# Side-chain choices in a minibinder for VraR

A phenylalanine projects from a strand of the target, the response regulator protein VraR from Virgibacillus, in the middle of a largely hydrophobic site edged with charged residues.

Target sequence, possibly a single domain: MINVMLVDDQQLFIDGVKALLNNEEDLQVVATATNGKNGILRFIEHLPDLVLVDIHMPHTDVIKLIVEIKENHPNTKIFVLTTFNR

Starting minibinder, 84 residues: EEEIIERIKKEAEIYEKAAELKLSPSEALDFMRKQVKKQLEEEEDEELTEEKKKIYLRIAEIVFLAYLFFSGGNPNGFGIILIP

The predicted pose of the binder on its target:
């Protein structure tokens, strides 16, 4: 079982991705967050195996969030989502 | 911190160059799959088993498809970058 956390400022996108991922038997979304502050708090609470994080969140230093996650748990994998049309 | 920044810049440039090719949705999915698979296979982490790599790749595919749905079918300008 792979535990996934999703961090993205767009709640509708979060809801859609979560619904699709939770249909899979080998993984589950255990936490979501719409900002960096809640992202790190919920990361510490749930300790997911994989974090999906949008690089273009307003008022969030995504690089610092990534560094904090890797410093606390170096083995956690992170997918950084990049978009050029937003 | 600097290493993470450089990795993101390097991988983002690869996706940006691919976007110049104006790939179809199916071509862009295949490109993203190959990039993520390559990033996963470059890791020498014993905890990252072949079974887990398949699951991570499927997650990337699902996220890409969700993005495509929300973008109205325009796959160009989206990338997924692994921080191992």
């Amino acid at each position: 079982m792979i535990n996934v956390m999703l961090v993205d400022d767009q709640q509708l996108f979060i809801d859609g991705v979560k619904a699709l991922l939770n249909n899979e038997e080998d993984l589950q979304v255990v936490a979501t967050a719409t900002n960096g502050k809640n992202g790190i708090l919920r990361f510490i609470e749930h300790l997911p195996d994989l974090v999906l994080v949008d690089i273009h969140m307003p008022h969030t230093d995504v690089i610092k969030l990534i560094v904090e996650i890797k410093e606390n748990h170096p083995n956690t994998k992170i997918f950084v989502l990049t978009t050029f049309n937003r | 911190e600097e290493e993470i920044i450089e990795r993101i810049k390097k991988e983002a440039e690869i996706y940006e160059k691919a976007a110049e090719l104006k790939l179809s949705p199916s071509e862009a999915l295949d490109f993203m799959r190959k990039q993520v698979k390559k990033q996963l296979e470059e890791e020498e982490d014993e905890e990252l088993t072949e079974e887990k790599k398949k699951i991570y790749l499927r997650i990337a595919e699902i996220v890409f498809l969700a993005y495509l749905f929300f973008s109205g079918g325009n796959p160009n300008g989206f990338g997924i970058i692994l921080i191992p």

That phenylalanine is target F79. In the starting model, the binder's third helix lay across it and the neighboring target leucines. The binder's C-terminal strand paired with the target backbone from I78 to F84, and its first helix rested against target I63, I66 and V67. All structures and binding effects described here are computed estimates that have not been tested by experiment.

## 1. L29F + L82F

With L29F + L82F made, recognition of the target was predicted to improve. On the binder's strand, L82 had touched target F79, and the larger phenylalanine reached target K77 as well. Binder Y56 also gained contact with target F79, and binder E47 with target N75. Position 29, in the second helix, had no steady target contact before or after. Better coverage of the target's ring is a plausible cause, although neither replacement was tested alone. Both entered the working design.

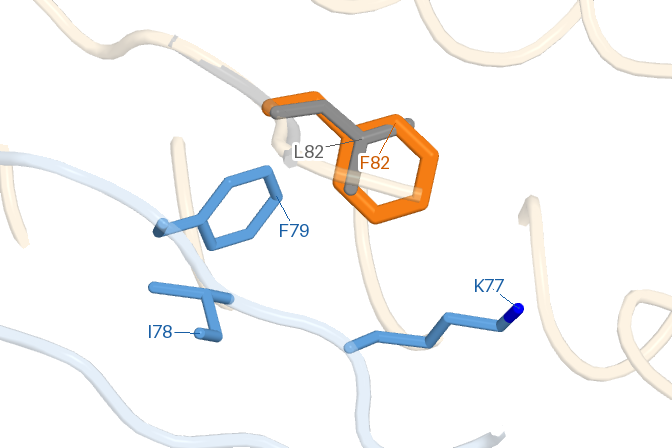
L82F beside target K77, I78 and F79, with the old side chain gray, the new one orange and the target's residues blue. Only one of the repeated predictions is pictured each time, with dashes for its possible hydrogen bonds; a bond that most other predictions lack is treated as absent in the text.

## 2. P84L

The predicted effect of P84L on binding was negative. The binder's last residue kept its backbone hydrogen bond to target K70 and now also touched target K77. However, binder I83 lost target V80, and binder E47 lost target N75. Proline's rigidity may have helped seat the end of the strand, and it was retained.

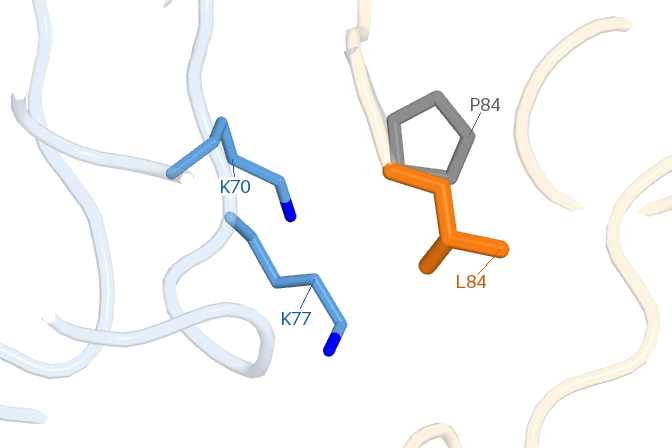
P84L with target K70 and K77.

## 3. E47G + N74I + F82H

Judged against the working design, E47G + N74I + F82H conferred diminished binding in the model. In the binder's loops, glycine gave up the contact with target N75, while I74 only grazed target N85. H82 still met target K77 and F79, but binder Y56 lost the latter. A polar ring may suit this patch less well, and a new salt bridge from binder E43 to target K77 did not rescue the variant.

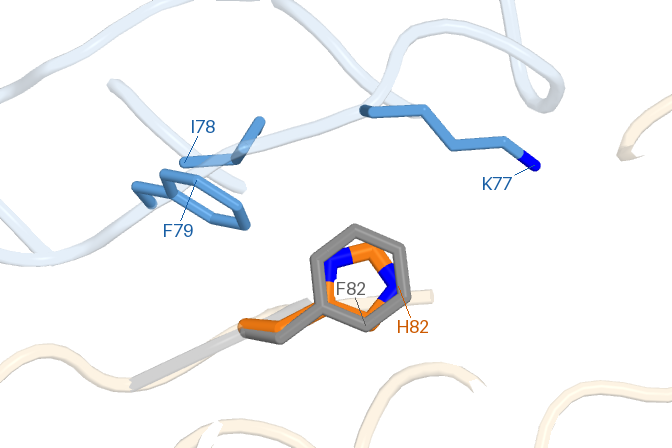
F82H with target K77, I78 and F79.

## 4. Y56F + L68Y + F70H

Once Y56F + L68Y + F70H was introduced, target recognition was expected to improve. All three lay in the third helix. F56 kept tyrosine's contacts with target I2, L50, K77 and F79, without a hydroxyl to bury among them. H70 stayed against target F13, lost target L12, and hydrogen-bonded to target Q10, which phenylalanine had merely touched. Position 68 remained off the interface, while binder L65 gained target L20. Either the more hydrophobic center or the more polar edge could explain the gain, and the whole set was carried forward.

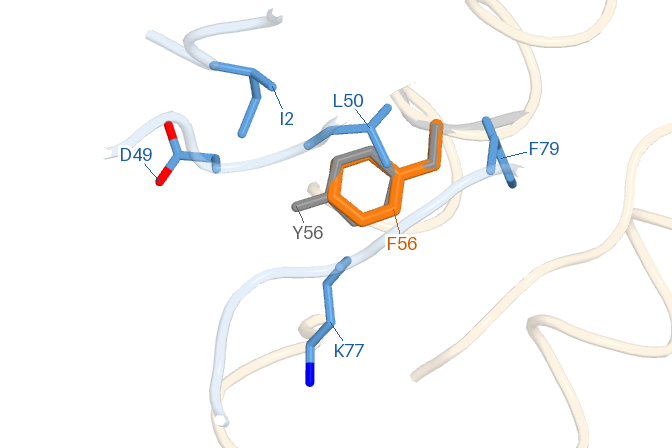
Y56F among target I2, D49, L50, K77 and F79.

## 5. E1L + R58N + F78N

The effect of E1L + R58N + F78N on computed binding was negative. In the third helix, R58 had formed salt bridges with target E24 and D26, whereas the short, neutral asparagine only hydrogen-bonded to E24. On the strand, N78 kept target T83 but lost L81, and neighboring binder G77 lost its backbone bond to target F84. Binder L1 scarcely reached target V67. Both charge pairing and strand anchoring probably suffered.

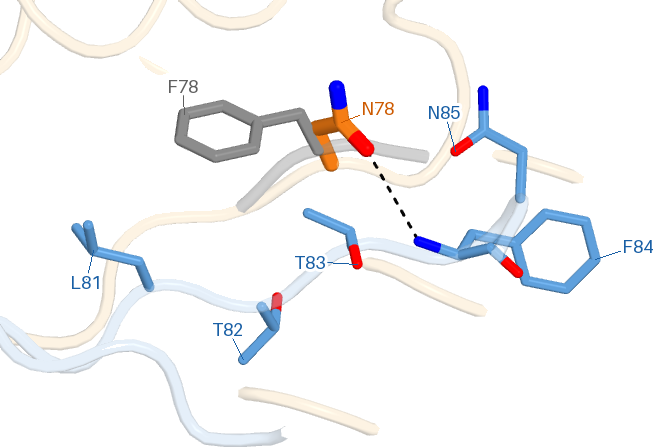
F78N with target L81, T82, T83, F84 and N85.

## 6. Y15D + I59P + I80Q

Relative to the working design, Y15D + I59P + I80Q conferred greatly diminished predicted binding. Binder I59 had sat among target L21, L27, L50 and L52. Proline kept only L27 and L50, and it tends to disrupt helices. On the strand, polar Q80 lost target F79 while keeping L81. Binder D15 still touched target F84, but offered it a charge in place of a ring. Each replacement could have contributed.

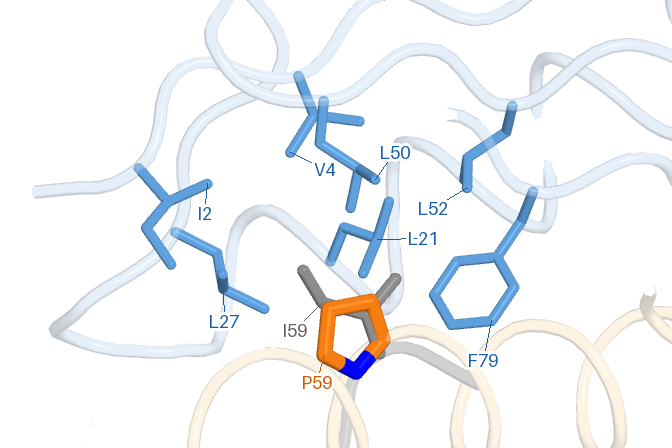
I59P with target I2, V4, L21, L27, L50, L52 and F79.

## 7. I55W + F56L + G79L

With I55W + F56L + G79L in place, recognition was predicted to deteriorate sharply. Binder W55 added target L27, but the smaller L56 lost target I2 and K77. On the strand, L79 kept a backbone bond to target T82 and put a side chain against T82 and F84. Binder I59 lost target L52, and R58 lost its salt bridge to target D26. The redistributed bulk may have unsettled the third helix.

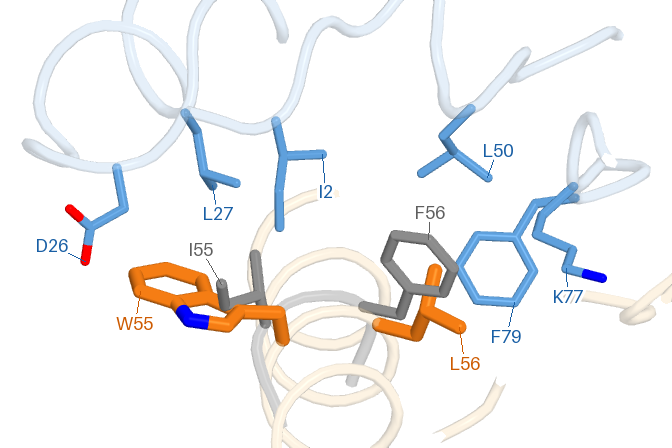
F56L and I55W with target I2, D26, L27, L50, K77 and F79.

## 8. R58Q + A66L + F78Y

The modeled effect of R58Q + A66L + F78Y was negative. Binder Q58 traded the salt bridges for a hydrogen bond and packing with target E24, and Y78 lost target L81. Where binder A66 had touched target V17, leucine also met F13, G16 and L20. Nearby, binder L65 lost target L20 and Y67 lost target T83, so the extra bulk may have displaced its neighbors.

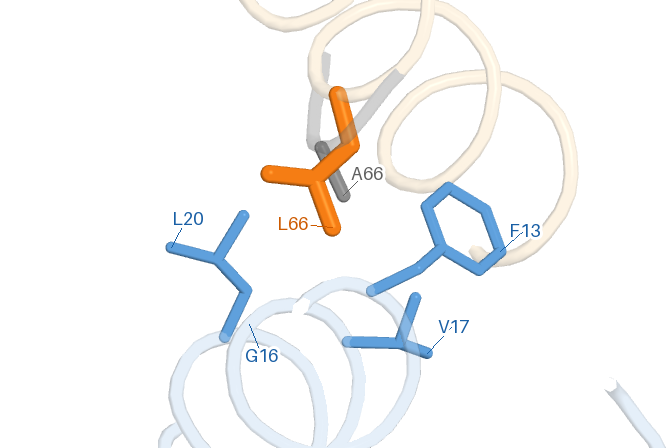
A66L with target F13, G16, V17 and L20.

## 9. F78A + I80T

Compared with the working design, F78A + I80T gave weaker predicted binding. Both strand residues had covered target L81, and neither did afterward. Binder A78 only brushed target T82 and T83, while T80 retained target F79. Binder R58 also lost its salt bridge to target D26. The strand appeared to need hydrophobic side chains as well as backbone pairing.

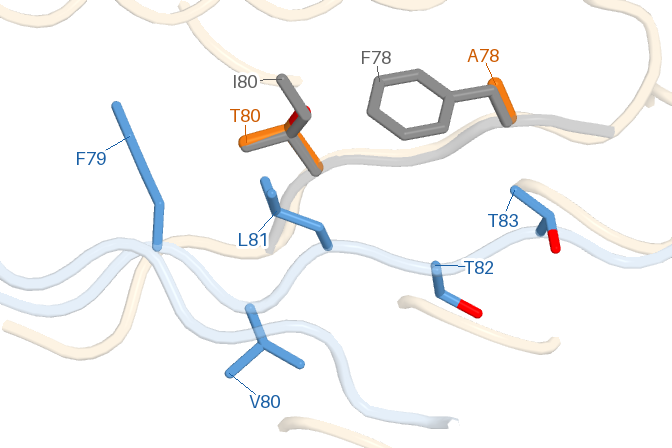
I80T and F78A with target F79, V80, L81, T82 and T83.

## 10. E16R + F78H

When E16R + F78H was made, recognition was expected to deteriorate. In the first helix, R16 touched target F84 as glutamate had, though with the opposite charge. Binder H78 kept target T83 and lost L81, as asparagine, tyrosine and alanine had done. That recurring loss suggested a preference for phenylalanine, although position 78 was never changed alone.

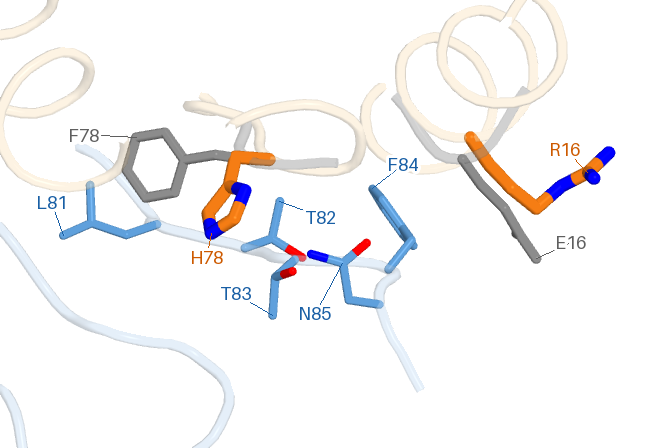
F78H and E16R with target L81, T82, T83, F84 and N85.

## 11. I5V

The effect of I5V on predicted binding was neutral. Isoleucine in the first helix had rested on target I63, which the shorter valine hardly reached. This peripheral contact seemed to contribute little, and the working design kept I5.

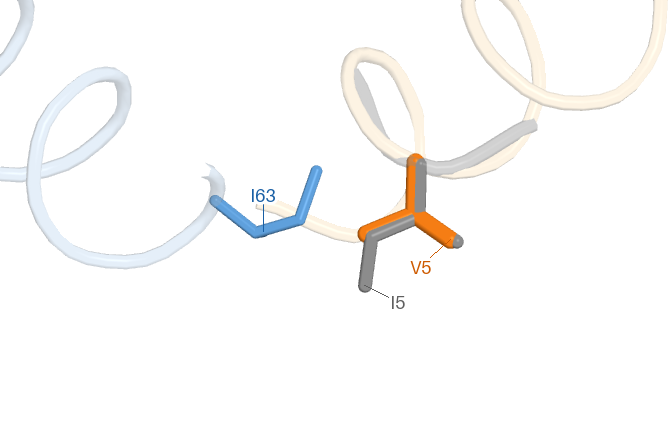
I5V with target I63.

## 12. I62A + I81Y

Set against the working design, I62A + I81Y conferred much weaker binding in the model. Binder I62, in the third helix, had spanned target L20, L21 and E24, and alanine reached only L21. On the strand, Y81 preserved the backbone bond to target V80 and the contact with T82, and added packing on V80. Lost hydrophobic coverage at 62 is a likely cause, though a poor fit of the tyrosine could not be excluded.

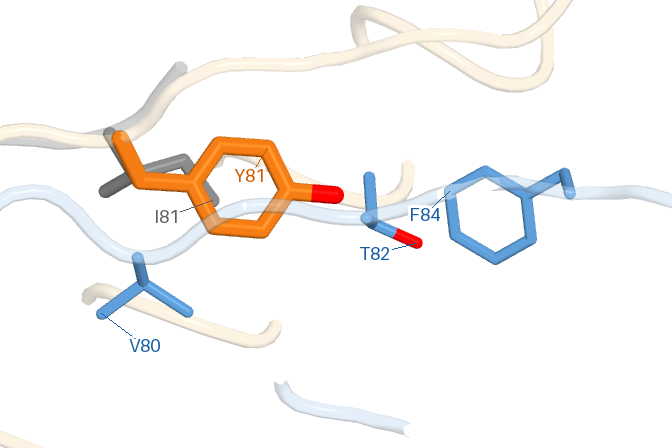
I81Y with target V80, T82 and F84.

## 13. A60I + G77N

After A60I + G77N, target recognition was predicted to deteriorate. Binder I60 touched target F79, as alanine had. In the loop before the strand, N77 kept the backbone bond to target F84 and added a hydrogen bond and packing there. Meanwhile, binder L65 lost target L20, and I81 lost target T82. Crowding at 60 or the loss of glycine's backbone freedom may have outweighed the additions.

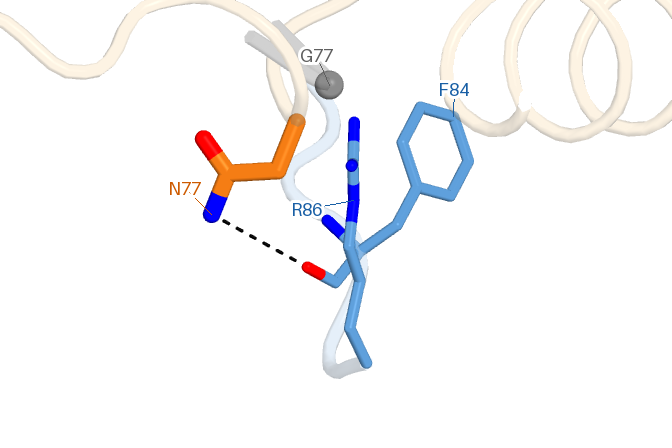
G77N with target F84 and R86.

## 14. E47V

The computed effect of E47V on binding was neutral. Valine in this binder loop kept the contact with target N75 and added target K77. The position apparently did not require a negative charge, but valine offered no advantage and was not adopted.

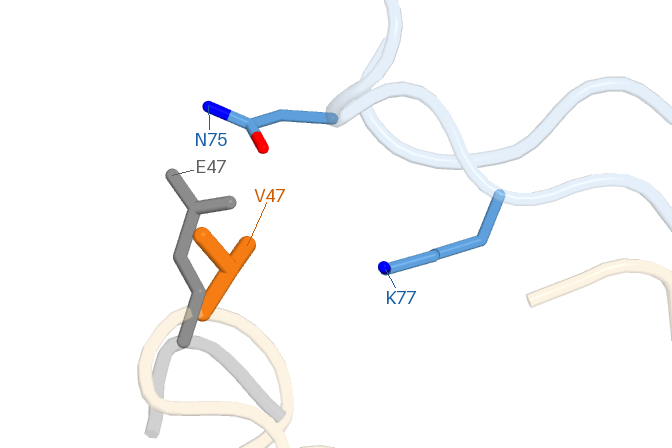
E47V with target N75 and K77.

## 15. V63T

Judged against the working design, V63T conferred essentially no change in predicted binding. Threonine, close to valine in shape, kept target L81 and also touched L52, while binder F78 lost target T83. Similar shape may have let this third-helix position tolerate a hydroxyl. Valine stayed.

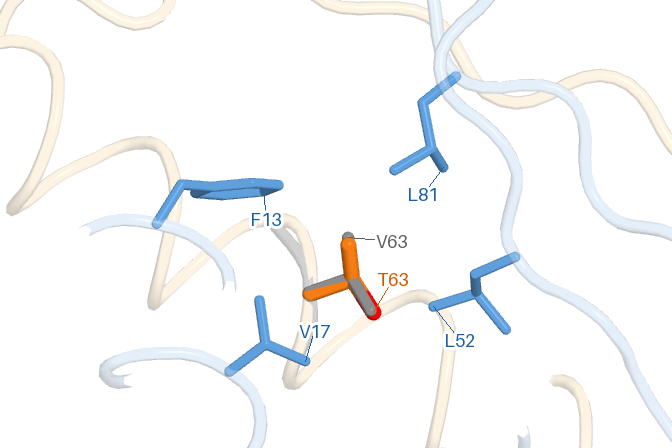
V63T with target F13, V17, L52 and L81.

## 16. I55P

With I55P made, recognition was expected to deteriorate. Proline kept target I2 but lost D26. Its binder neighbors also suffered, with K52 losing target I2 and F56 losing target F79. Because proline cannot donate a helical backbone hydrogen bond, distortion of the third helix is a reasonable explanation.

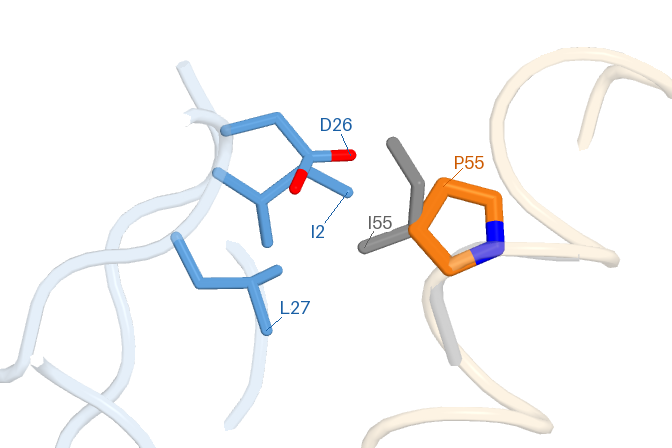
I55P with target I2, D26 and L27.

## 17. E1S

The predicted effect of E1S on binding was positive. The N-terminal glutamate had lain against target V67, whereas serine only grazed V67 and E71. Binder I8 gained target I63 and I83 gained target K70, while I4 lost target I66 and I81 lost target T82. These exchanges did not clearly explain the gain, but removing a negative charge near target E71 may have helped. Leucine had removed it too, though alongside other replacements that could have masked a benefit. S1 joined the working design.

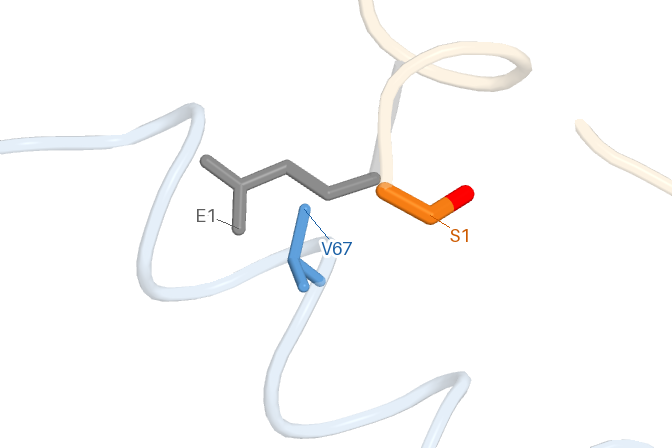
E1S with target V67.

## 18. I55Y

Relative to the working design, I55Y left modeled binding about the same. Tyrosine kept target I2 and D26, added L27 and hydrogen-bonded to D26. This edge position evidently had room for a ring, but a probably solvent-exposed hydrogen bond may be worth little. Isoleucine was retained.

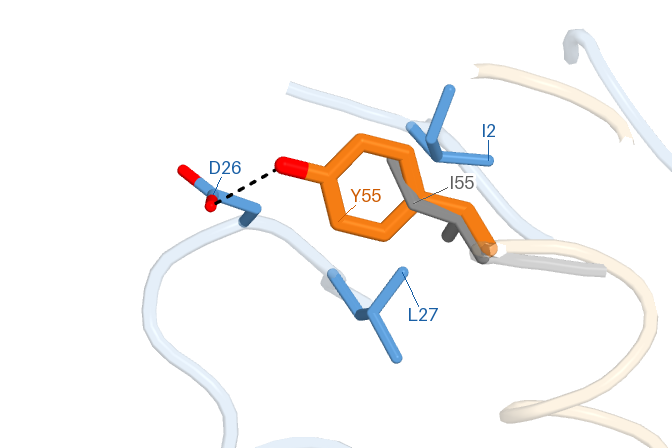
I55Y with target I2, D26 and L27.

## 19. I83V

With I83V made, recognition was predicted to continue largely unaltered. Valine kept the backbone bond to target I78 and the contact with K70, but lost side-chain packing on I78 and V80. Backbone pairing may have mattered more than reach at this end of the strand. The working design kept I83.

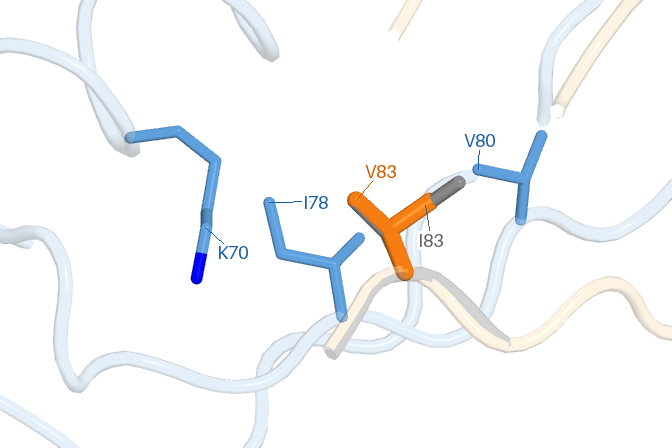
I83V with target K70, I78 and V80.

## The resulting design and the target's preferences

The best design overall was variant 17, which carried E1S + L29F + Y56F + L68Y + F70H + L82F. Its predicted binding was far better than that of the start, and its interface was modeled with confidence.

Final sequence: SEEIIERIKKEAEIYEKAAELKLSPSEAFDFMRKQVKKQLEEEEDEELTEEKKKIFLRIAEIVFLAYYFHSGGNPNGFGIIFIP

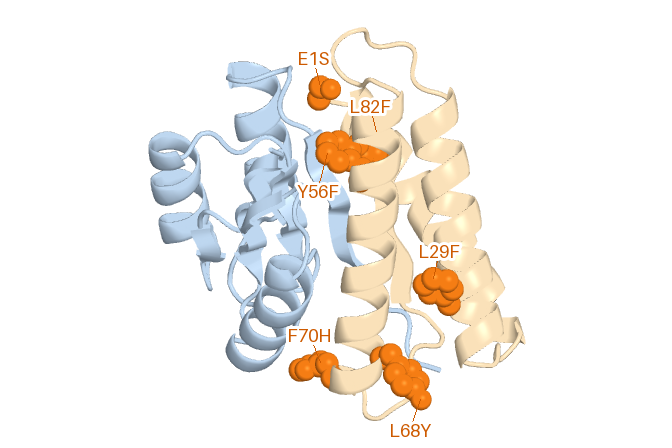
The whole final complex, with the target pale blue, the binder pale orange and the side chains that differ from the start as orange spheres.

The predictions favored hydrophobic coverage of target F79 and the surrounding leucines. Binder F56, I59, I80 and F82 enclosed the ring, with a small alanine at 60. I62 covered target L20 and L21, and F78 joined I80 over target L81. Backbone bonds from binder 77, 79, 81 and 83 held the strand, and the preferred designs kept glycine at 77 and 79 and proline at 84.

At the rim, the models favored R58 by the acidic target E24 and D26, H70 by target Q10, and serine at the N terminus. Only the serine was tested alone, and many of the other preferences rest on combined replacements. Binder positions 5, 47, 55, 63 and 83 each accepted an alternative without predicted benefit.

The predictions argued against proline in the third helix, against smaller or more polar residues at 59, 62, 78 and 80, and against extra bulk at 60, 66, 77 and 79. Added contacts were an unreliable guide to predicted binding, particularly when neighboring binder residues lost their own.